Mutations in a nanobody directed at an EthD family reductase

The target is an EthD family reductase from Sphingomonas, possibly a single domain of the full protein.

Target sequence: MYKIVCLIRRLPGVTPEAFRAHYEGVHAPLALSIMPALRSRVRRYVRRFPDPLAGQVDFDVMMEMWFDDKASHEAALADLSNPDVAARIAADEAHFLDRATMRVFAVEECDSLLP

Starting nanobody (VHH) sequence: QVQLVESGGGLVQAGGSLTLSCVASGRTDSLSAMGWFRQAPGKEREFVAAIRWSLGYTNYADSVKGRFTISRDDAKNTVYLQMNSLKPEETAVYYCAASTFYRGWATEDDYNYWGQGTQVTVSS

Modelled complex:
Amino acid sequence: MYKIVCLIRRLPGVTPEAFRAHYEGVHAPLALSIMPALRSRVRRYVRRFPDPLAGQVDFDVMMEMWFDDKASHEAALADLSNPDVAARIAADEAHFLDRATMRVFAVEECDSLLP
Amino acid sequence: QVQLVESGGGLVQAGGSLTLSCVASGRTDSLSAMGWFRQAPGKEREFVAAIRWSLGYTNYADSVKGRFTISRDDAKNTVYLQMNSLKPEETAVYYCAASTFYRGWATEDDYNYWGQGTQVTVSS
């Protein structure tokens, strides 16, 4: 699996509740509706909203997308080469998230053996 | 911070060829894409071509497909635009652009770093 993690902050005028409501009710459904390559290739598309237990948490959501491999990930983003699709995604993001704060990386998982 | 410096612009006759170069410097390890835009006098800046940094996926404006080729040299942090069969209407300032965003690569809003531009003039 090729697993992508995005850390994203909300816009300053957006409450955490409004941020979550827009992501789940509008943005994620929009992405799946207008990005068929993403819809067909993503194996998991999840938003994780932190509930801080200690220290400062400097992001409002950890979004993950899982793909079979790196090539599948690149192919899933191919819909964004269409300027109308890219513009609709960007316009929706501008309502609720701070695009300049987006930090994106792939992860390598190292499991402990547990009883 | 990424700095972009274009070169290779100039005067060329219609039907001729020209190669543009763009050298990226600074924090280039976070680049997701680089590309070229152009702006003719009195017109909006328009997408020309782009290349994804990961697997080298390319994208071209319809008006340049088959005539222009974008490529990269990872060792030099350089992107090239080979322009063949140039037309007078392709006279413009050509801008190199780079993105550190995780999103599209076909619109101006997808790019957060820009060069100062290089003039290309195609004479009839």

The site is a largely helical stretch of the target from His73 to Ala100, together with strand residues including Cys6, Met65 and Val104. Numbering is sequential along each chain and follows no antibody scheme. All structures and binding outcomes are computational predictions, not measurements. Each step mutates the incumbent, the best binder so far, and is compared with it.

Step 1. R103G removes a long, positive side chain from CDR3 of the starting binder, which has no reliable pose from which to read contacts. Following R103G, the complex is predicted to be more stable, and the variant becomes the incumbent. Gly103 grazes target Leu80. Arginine may have been too bulky or too charged for this spot.

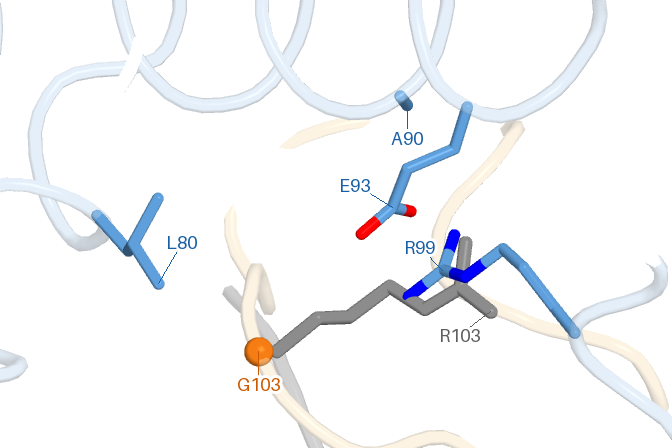
R103G near target Leu80, Glu93 and Arg99, with the old side chain gray, the new residue orange and target residues blue. Throughout, dashed lines are the polar contacts of just the one model drawn; the text follows the consensus of the predictions, so the two can differ.

Step 2. L55F + Y102Q replaces CDR2 Leu55, which lies against target Lys70, Ala71 and Glu74, and CDR3 Tyr102, which packs against target Met65, His73, Leu77 and Val104 and hydrogen-bonds to His73. Predicted binding goes down sharply, and the incumbent stays. No reliable pose remains. Glutamine probably cannot match the ring's hydrophobic packing, although Phe55 may share responsibility.

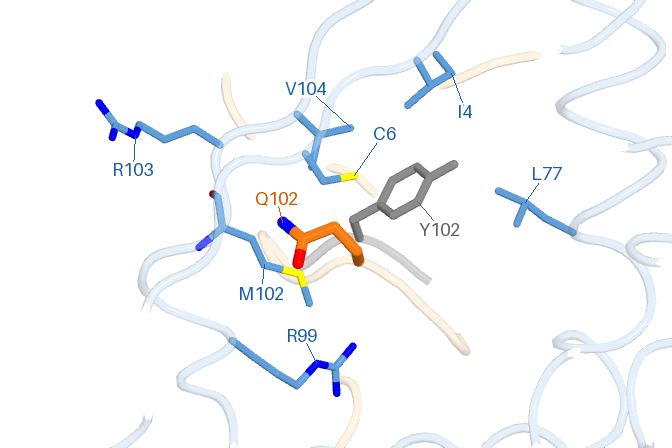
Y102Q, laid onto the earlier pose, near target Cys6, Leu77 and Val104.

Step 3. S54H + L55E + G103T alters Ser54, which rests on target Glu74, Leu55, beside target Lys70, Ala71 and Glu74, and Gly103, at the edge of target Leu80. Introduced into the incumbent, the set produces a predicted gain in binding and is carried forward. Thr103 packs against target Leu80 and Ile89 and hydrogen-bonds to Glu93. His54 only brushes target Glu74, Glu55 lies against Glu74 and Leu77, and binder Tyr57 gains contact with Leu77. The binder gives up Arg52's salt bridge to Glu74, Asn59's hydrogen bond to the Ser81 backbone and Tyr102's packing on His73. Threonine's methyl and hydroxyl plausibly suit a partly polar, partly hydrophobic spot, but no mutation can be credited alone.

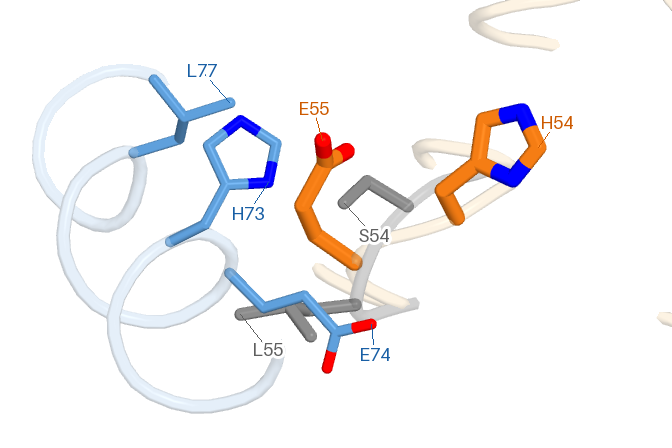
L55E and S54H near target His73, Glu74 and Leu77, with the old binder laid onto the new pose.

Step 4. L31I + F101L changes CDR1 Leu31, which has no persistent target contact, and CDR3 Phe101, which packs against target Arg99. In this variant, predicted recognition of the target is better, and both mutations are kept. Ile31 also stays clear of the target, while Leu101 maintains the packing on Arg99. The contacts, essentially unchanged, do not explain the gain.

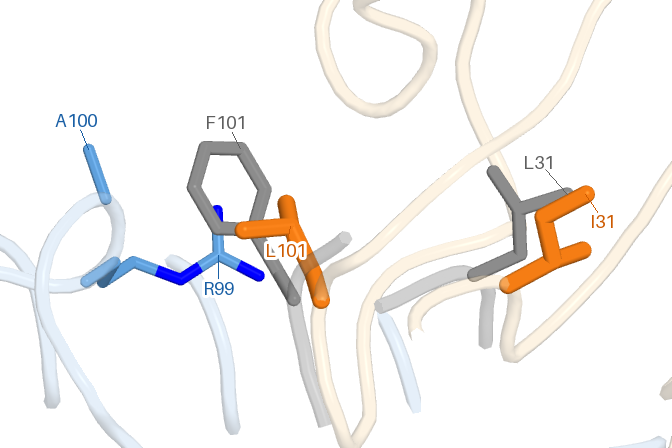
F101L and L31I, with target Arg99 and Ala100.

Step 5. T107S takes a methyl group from a CDR3 residue that has no lasting contact with the target. Variant versus incumbent is about a tie in predicted binding, so Thr107 stays. Ser107 makes no contact either, which probably accounts for the tolerance.

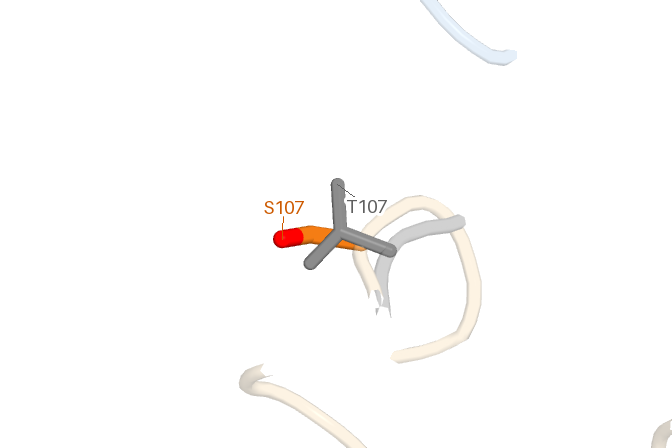
T107S, with no target residue close enough to be drawn.

Step 6. H54P + E55L + E108A replaces His54, which brushes target Glu74, Glu55, which rests on target Glu74 and Leu77, and CDR3 Glu108, which is off the interface. Following these mutations, the modelled complex is much less stable, and they are discarded. Pro54 and Ala108 make no steady contact, Leu55 merely skims target Lys70 and Glu74, and binder Tyr57 loses target Ala78. Proline may distort CDR2, though the individual effects cannot be separated.

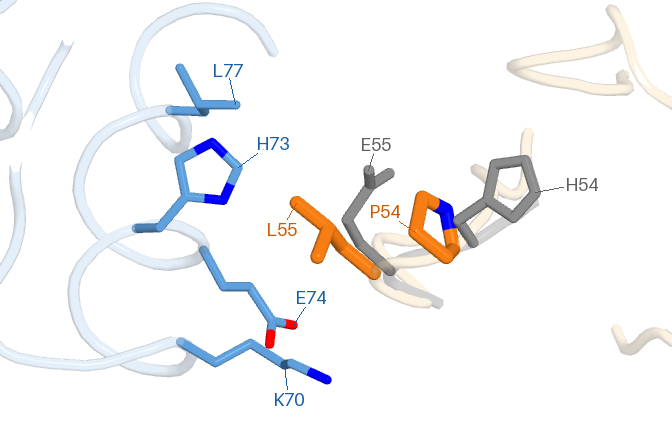
E55L and H54P near target Lys70, Glu74 and Leu77, with the old binder laid onto the new pose.

Step 7. Y57E + A106Y changes CDR2 Tyr57, which hydrogen-bonds to the backbone of target Glu74 and covers Glu74, Leu77, Ala78 and Ser81, and CDR3 Ala106, which touches target Pro83. Expected binding falls steeply, and the incumbent stands. The variant has no dependable pose. Glu57 would replace a ring lying along the helix with a negative charge near target Glu74, and Tyr106 may be too large; either could be responsible.

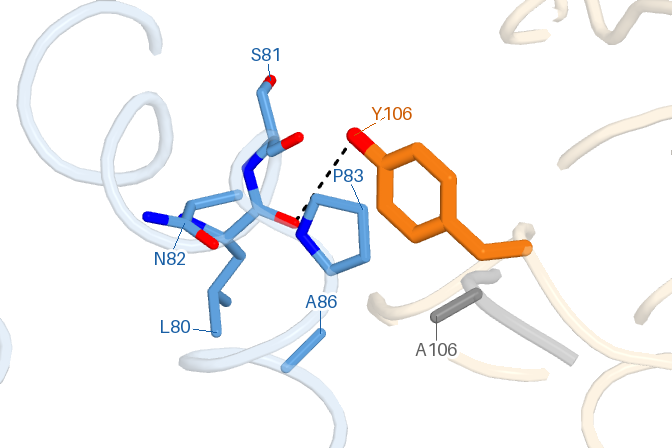
A106Y near target Ser81, Asn82 and Pro83.

Step 8. Y102K substitutes the tyrosine that packs against target Cys6, Met65, Leu77 and Val104 and hydrogen-bonds to His73. Introduced into the incumbent, it produces a large loss in predicted binding and is dropped. No credible pose is found. This single mutation shows the importance of Tyr102, whose hydrophobic surroundings likely welcome a ring and penalize a buried charge.

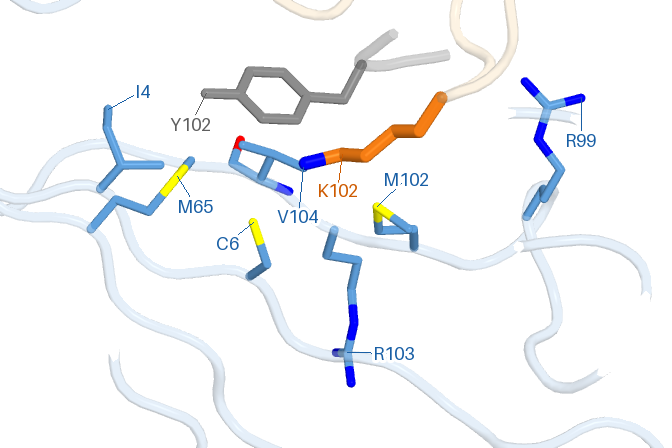
Y102K, laid onto the earlier pose, near target Cys6, Met65 and Val104.

Step 9. H54I + E55Y replaces His54, in light contact with target Glu74, and Glu55, against target Glu74 and Leu77. In this variant, computed recognition is poorer, and the incumbent is retained. Ile54 has no steady contact, but Tyr55 spreads over target Lys70, His73, Glu74 and Leu77 and hydrogen-bonds to His73. Binder Thr103 gains packing on target Glu93, while binder Tyr57 loses Ser81. The contacts offer no clear explanation, and a wider footprint evidently does not guarantee a better prediction.

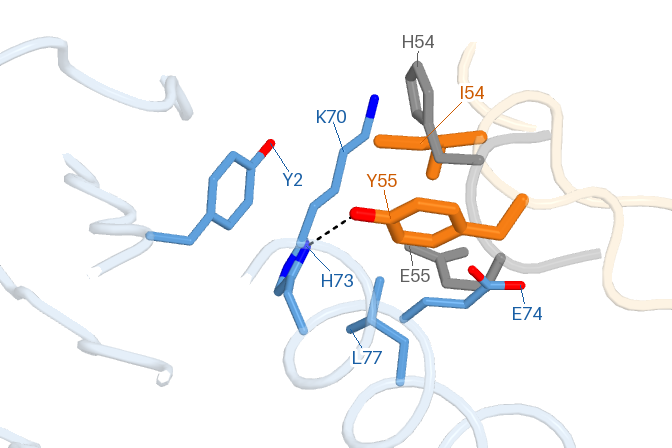
E55Y and H54I near target Lys70, His73, Glu74 and Leu77.

Step 10. E55L + L101G + T103L alters binder residues that pack, respectively, against target Glu74 and Leu77, against Arg99, and against Leu80. In predicted binding, the advantage goes to the incumbent by a wide margin, and it stays. The variant lacks a reliable pose. Gly101 may loosen CDR3 and Leu103 may crowd its site, but neither is tested alone.

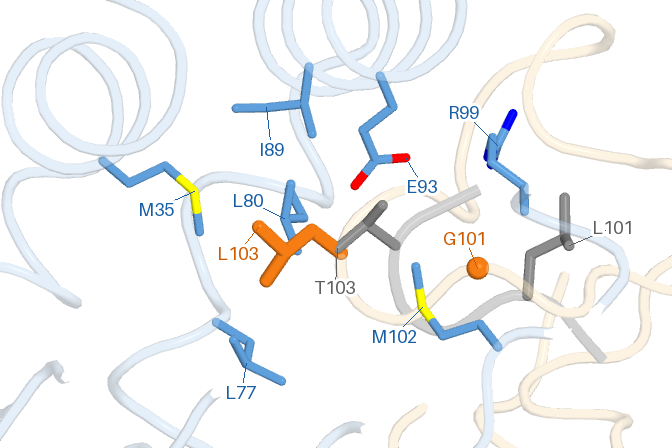
T103L and L101G near target Leu80, Ile89, Glu93 and Arg99.

Step 11. A106L enlarges the CDR3 alanine that touches target Pro83. Following A106L, the complex is predicted to be more stable, and the variant becomes the incumbent. Leu106 packs against both Ser81 and Pro83 of the target. Binder Asn59 regains its hydrogen bond to the Ser81 backbone, while binder Tyr57 releases Leu77 and Ser81. The longer nonpolar side chain probably covers the end of the target helix more fully.

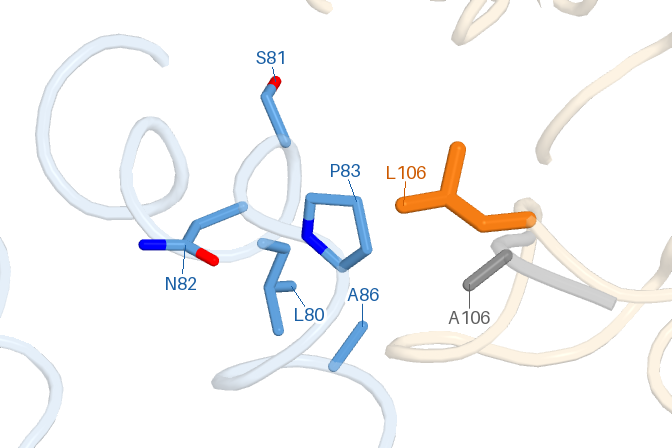
A106L near target Ser81, Asn82 and Pro83.

Step 12. Y102N + L106P replaces Tyr102, set among target Cys6, Met65, His73, Leu77 and Val104, and Leu106, on target Ser81 and Pro83. Modelled binding goes down markedly, and the pair is discarded. No dependable pose results. Asparagine is presumably too small and polar to stand in for the ring, and proline may also strain CDR3.

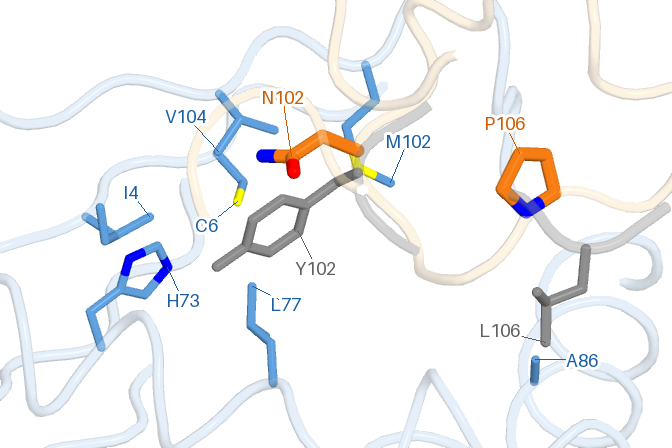
Y102N and L106P, laid onto the earlier pose, with target Cys6, His73, Leu77 and Val104.

Step 13. T103I + L106D changes Thr103, which packs against target Leu80 and Ile89 and hydrogen-bonds to Glu93, and Leu106, which covers target Ser81 and Pro83. Introduced into the incumbent, the pair produces a large predicted loss and is not kept. Ile103 preserves the packing and forms a backbone hydrogen bond to target Arg99, but has no hydroxyl for Glu93. Asp106 only grazes Pro83. Binder Asn59 loses its bond to target Ser81, and binder Tyr102 loses Cys6. Both the missing hydroxyl and the charge at a nonpolar contact could contribute.

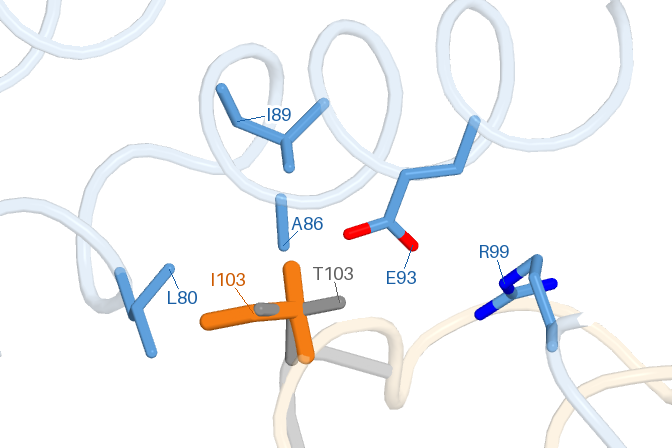
T103I near target Leu80, Ile89, Glu93 and Arg99.

Step 14. Y102K + L106I removes the ring from among target Cys6, Met65, His73, Leu77 and Val104 and swaps the leucine on target Ser81 and Pro83 for its isomer. In this variant, predicted recognition is far poorer, and the incumbent remains. The binder adopts a different pose, with Lys102 making no steady contact. Ile106 touches target Ser81 and forms a backbone-to-backbone hydrogen bond with Leu80. Given step 8, Y102K could account for the loss by itself.

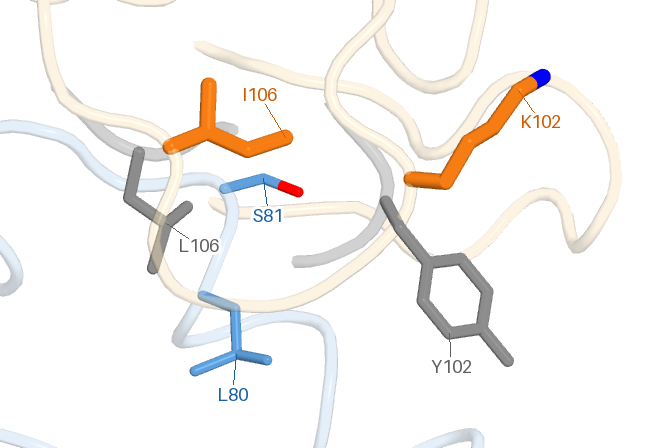
Y102K and L106I, with target Leu80 and Ser81 and the old binder laid onto the new pose.

Step 15. Y57D + N59G + T103G replaces three hydrogen-bonding residues: Tyr57, on target Glu74 and Ala78; Asn59, at the target Ser81 backbone; and Thr103, at target Leu80, Ile89 and Glu93. Computed binding strongly favors the incumbent, which stays. The pose shifts, Asp57 and Gly59 disengage, and Gly103 just reaches target Leu77 and Leu80. Binder Arg52 gains a salt bridge to target Glu74, but binder Glu55 loses its packing and sits near that same negative charge. Binder Tyr102 trades target Cys6 for Ile4. The combined loss of hydrogen bonds and packing probably unseats the binder.

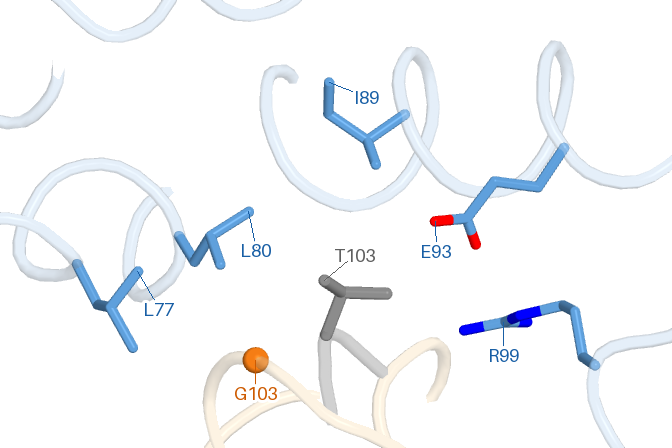
T103G near target Leu77, Leu80, Ile89 and Glu93.

Step 16. D110N neutralizes the CDR3 aspartate that forms a salt bridge with target Arg99. Following D110N, the predicted complex is much less stable, so Asp110 is retained. Asn110 still hydrogen-bonds to Arg99, while binder Tyr57 gains target Leu77 and binder Tyr102 loses Cys6. Since the two side chains are nearly the same shape, the charge itself appears to matter.

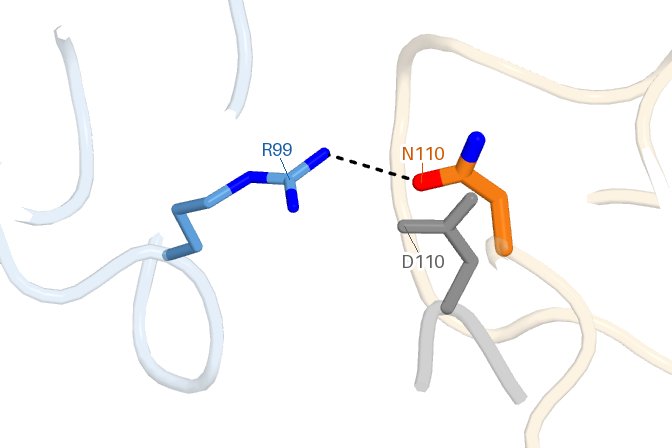
D110N beside target Arg99.

Step 17. E55G + Y57I + D110G changes Glu55, on target Glu74 and Leu77; Tyr57, bonded to the target Glu74 backbone and touching Ala78; and Asp110, paired with target Arg99. Predicted binding drops greatly, and the set is discarded. Gly55 skims Glu74, Ile57 rests on Leu77, and Gly110 has no contact. Binder Thr103 loses target Ile89 and Glu93, and binder Tyr102 loses Cys6 while gaining packing on His73. Binder Arg52 now packs and forms a salt bridge with target Glu74, which apparently cannot offset the losses, including the charge pair examined in step 16.

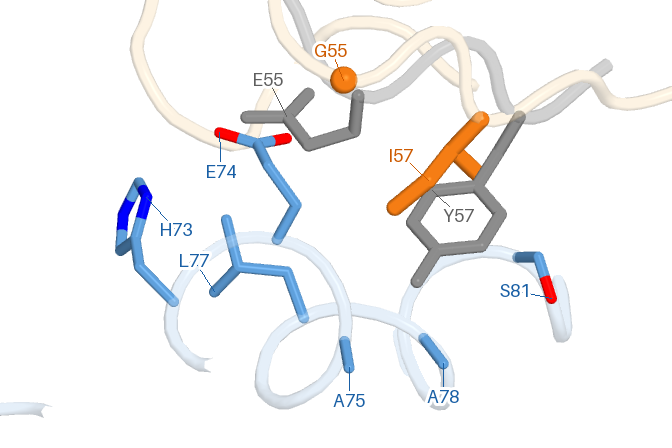
Y57I and E55G near target Glu74, Leu77 and Ala78.

Step 18. W105N replaces the CDR3 tryptophan that packs against target Leu80 and Ser81 and hydrogen-bonds to the Leu80 backbone. Introduced into the incumbent, it produces a large loss in expected binding and is dropped. Asn105 makes no lasting contact, binder Tyr102 loses target Cys6, and binder Thr103 loses Leu80. The indole thus seems both to grip the helix and to position its CDR3 neighbors.

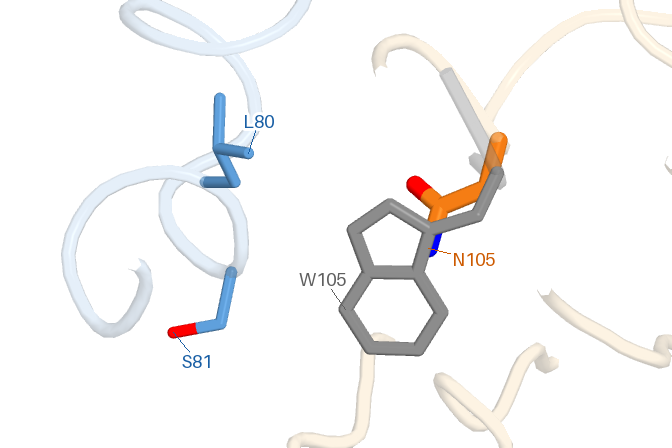
W105N beside target Leu80 and Ser81.

The best design overall is the step 11 variant, which differs from the start by L31I + S54H + L55E + F101L + R103T + A106L. Its predicted binding is far better than that of the starting binder, and its interface is modelled with confidence.

Final sequence: QVQLVESGGGLVQAGGSLTLSCVASGRTDSISAMGWFRQAPGKEREFVAAIRWHEGYTNYADSVKGRFTISRDDAKNTVYLQMNSLKPEETAVYYCAASTLYTGWLTEDDYNYWGQGTQVTVSS

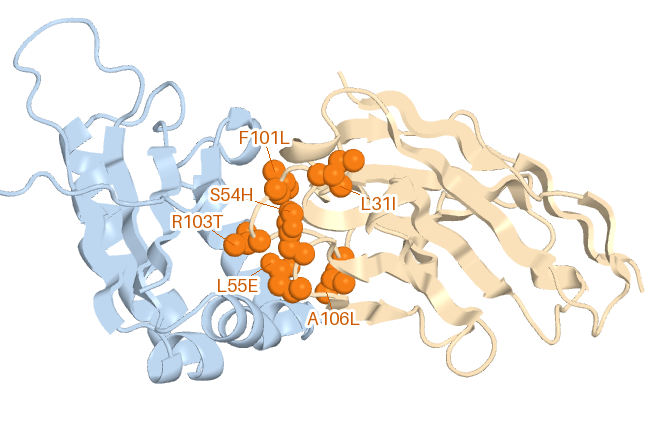
The final complex, with the target pale blue, the binder pale orange and side chains that differ from the start as orange spheres.

The predictions favor a binder whose CDR3 carries most of the interface. Single mutations support tyrosine at 102 for the hydrophobic patch of target Cys6, Met65, Leu77 and Val104, with a hydrogen bond to His73; tryptophan at 105 for target Leu80 and Ser81; leucine over alanine at 106 for target Ser81 and Pro83; and a negative charge at 110 for target Arg99.

Evidence from combined mutations is less direct. It favors a small hydroxyl-bearing residue at 103, where threonine reaches target Leu80, Ile89 and Glu93, and leucine at 101 against target Arg99. In CDR2, it favors Glu55 against target Glu74 and Leu77, with Tyr57 and Asn59 bonding to the backbone of the target helix.

The predictions disfavor arginine at 103, lysine at 102, asparagine at 105 and neutralizing Asp110. Small polar residues at 102, acids at 57 or 106, and prolines at 54 or 106 also look best avoided, although these appear only alongside other mutations.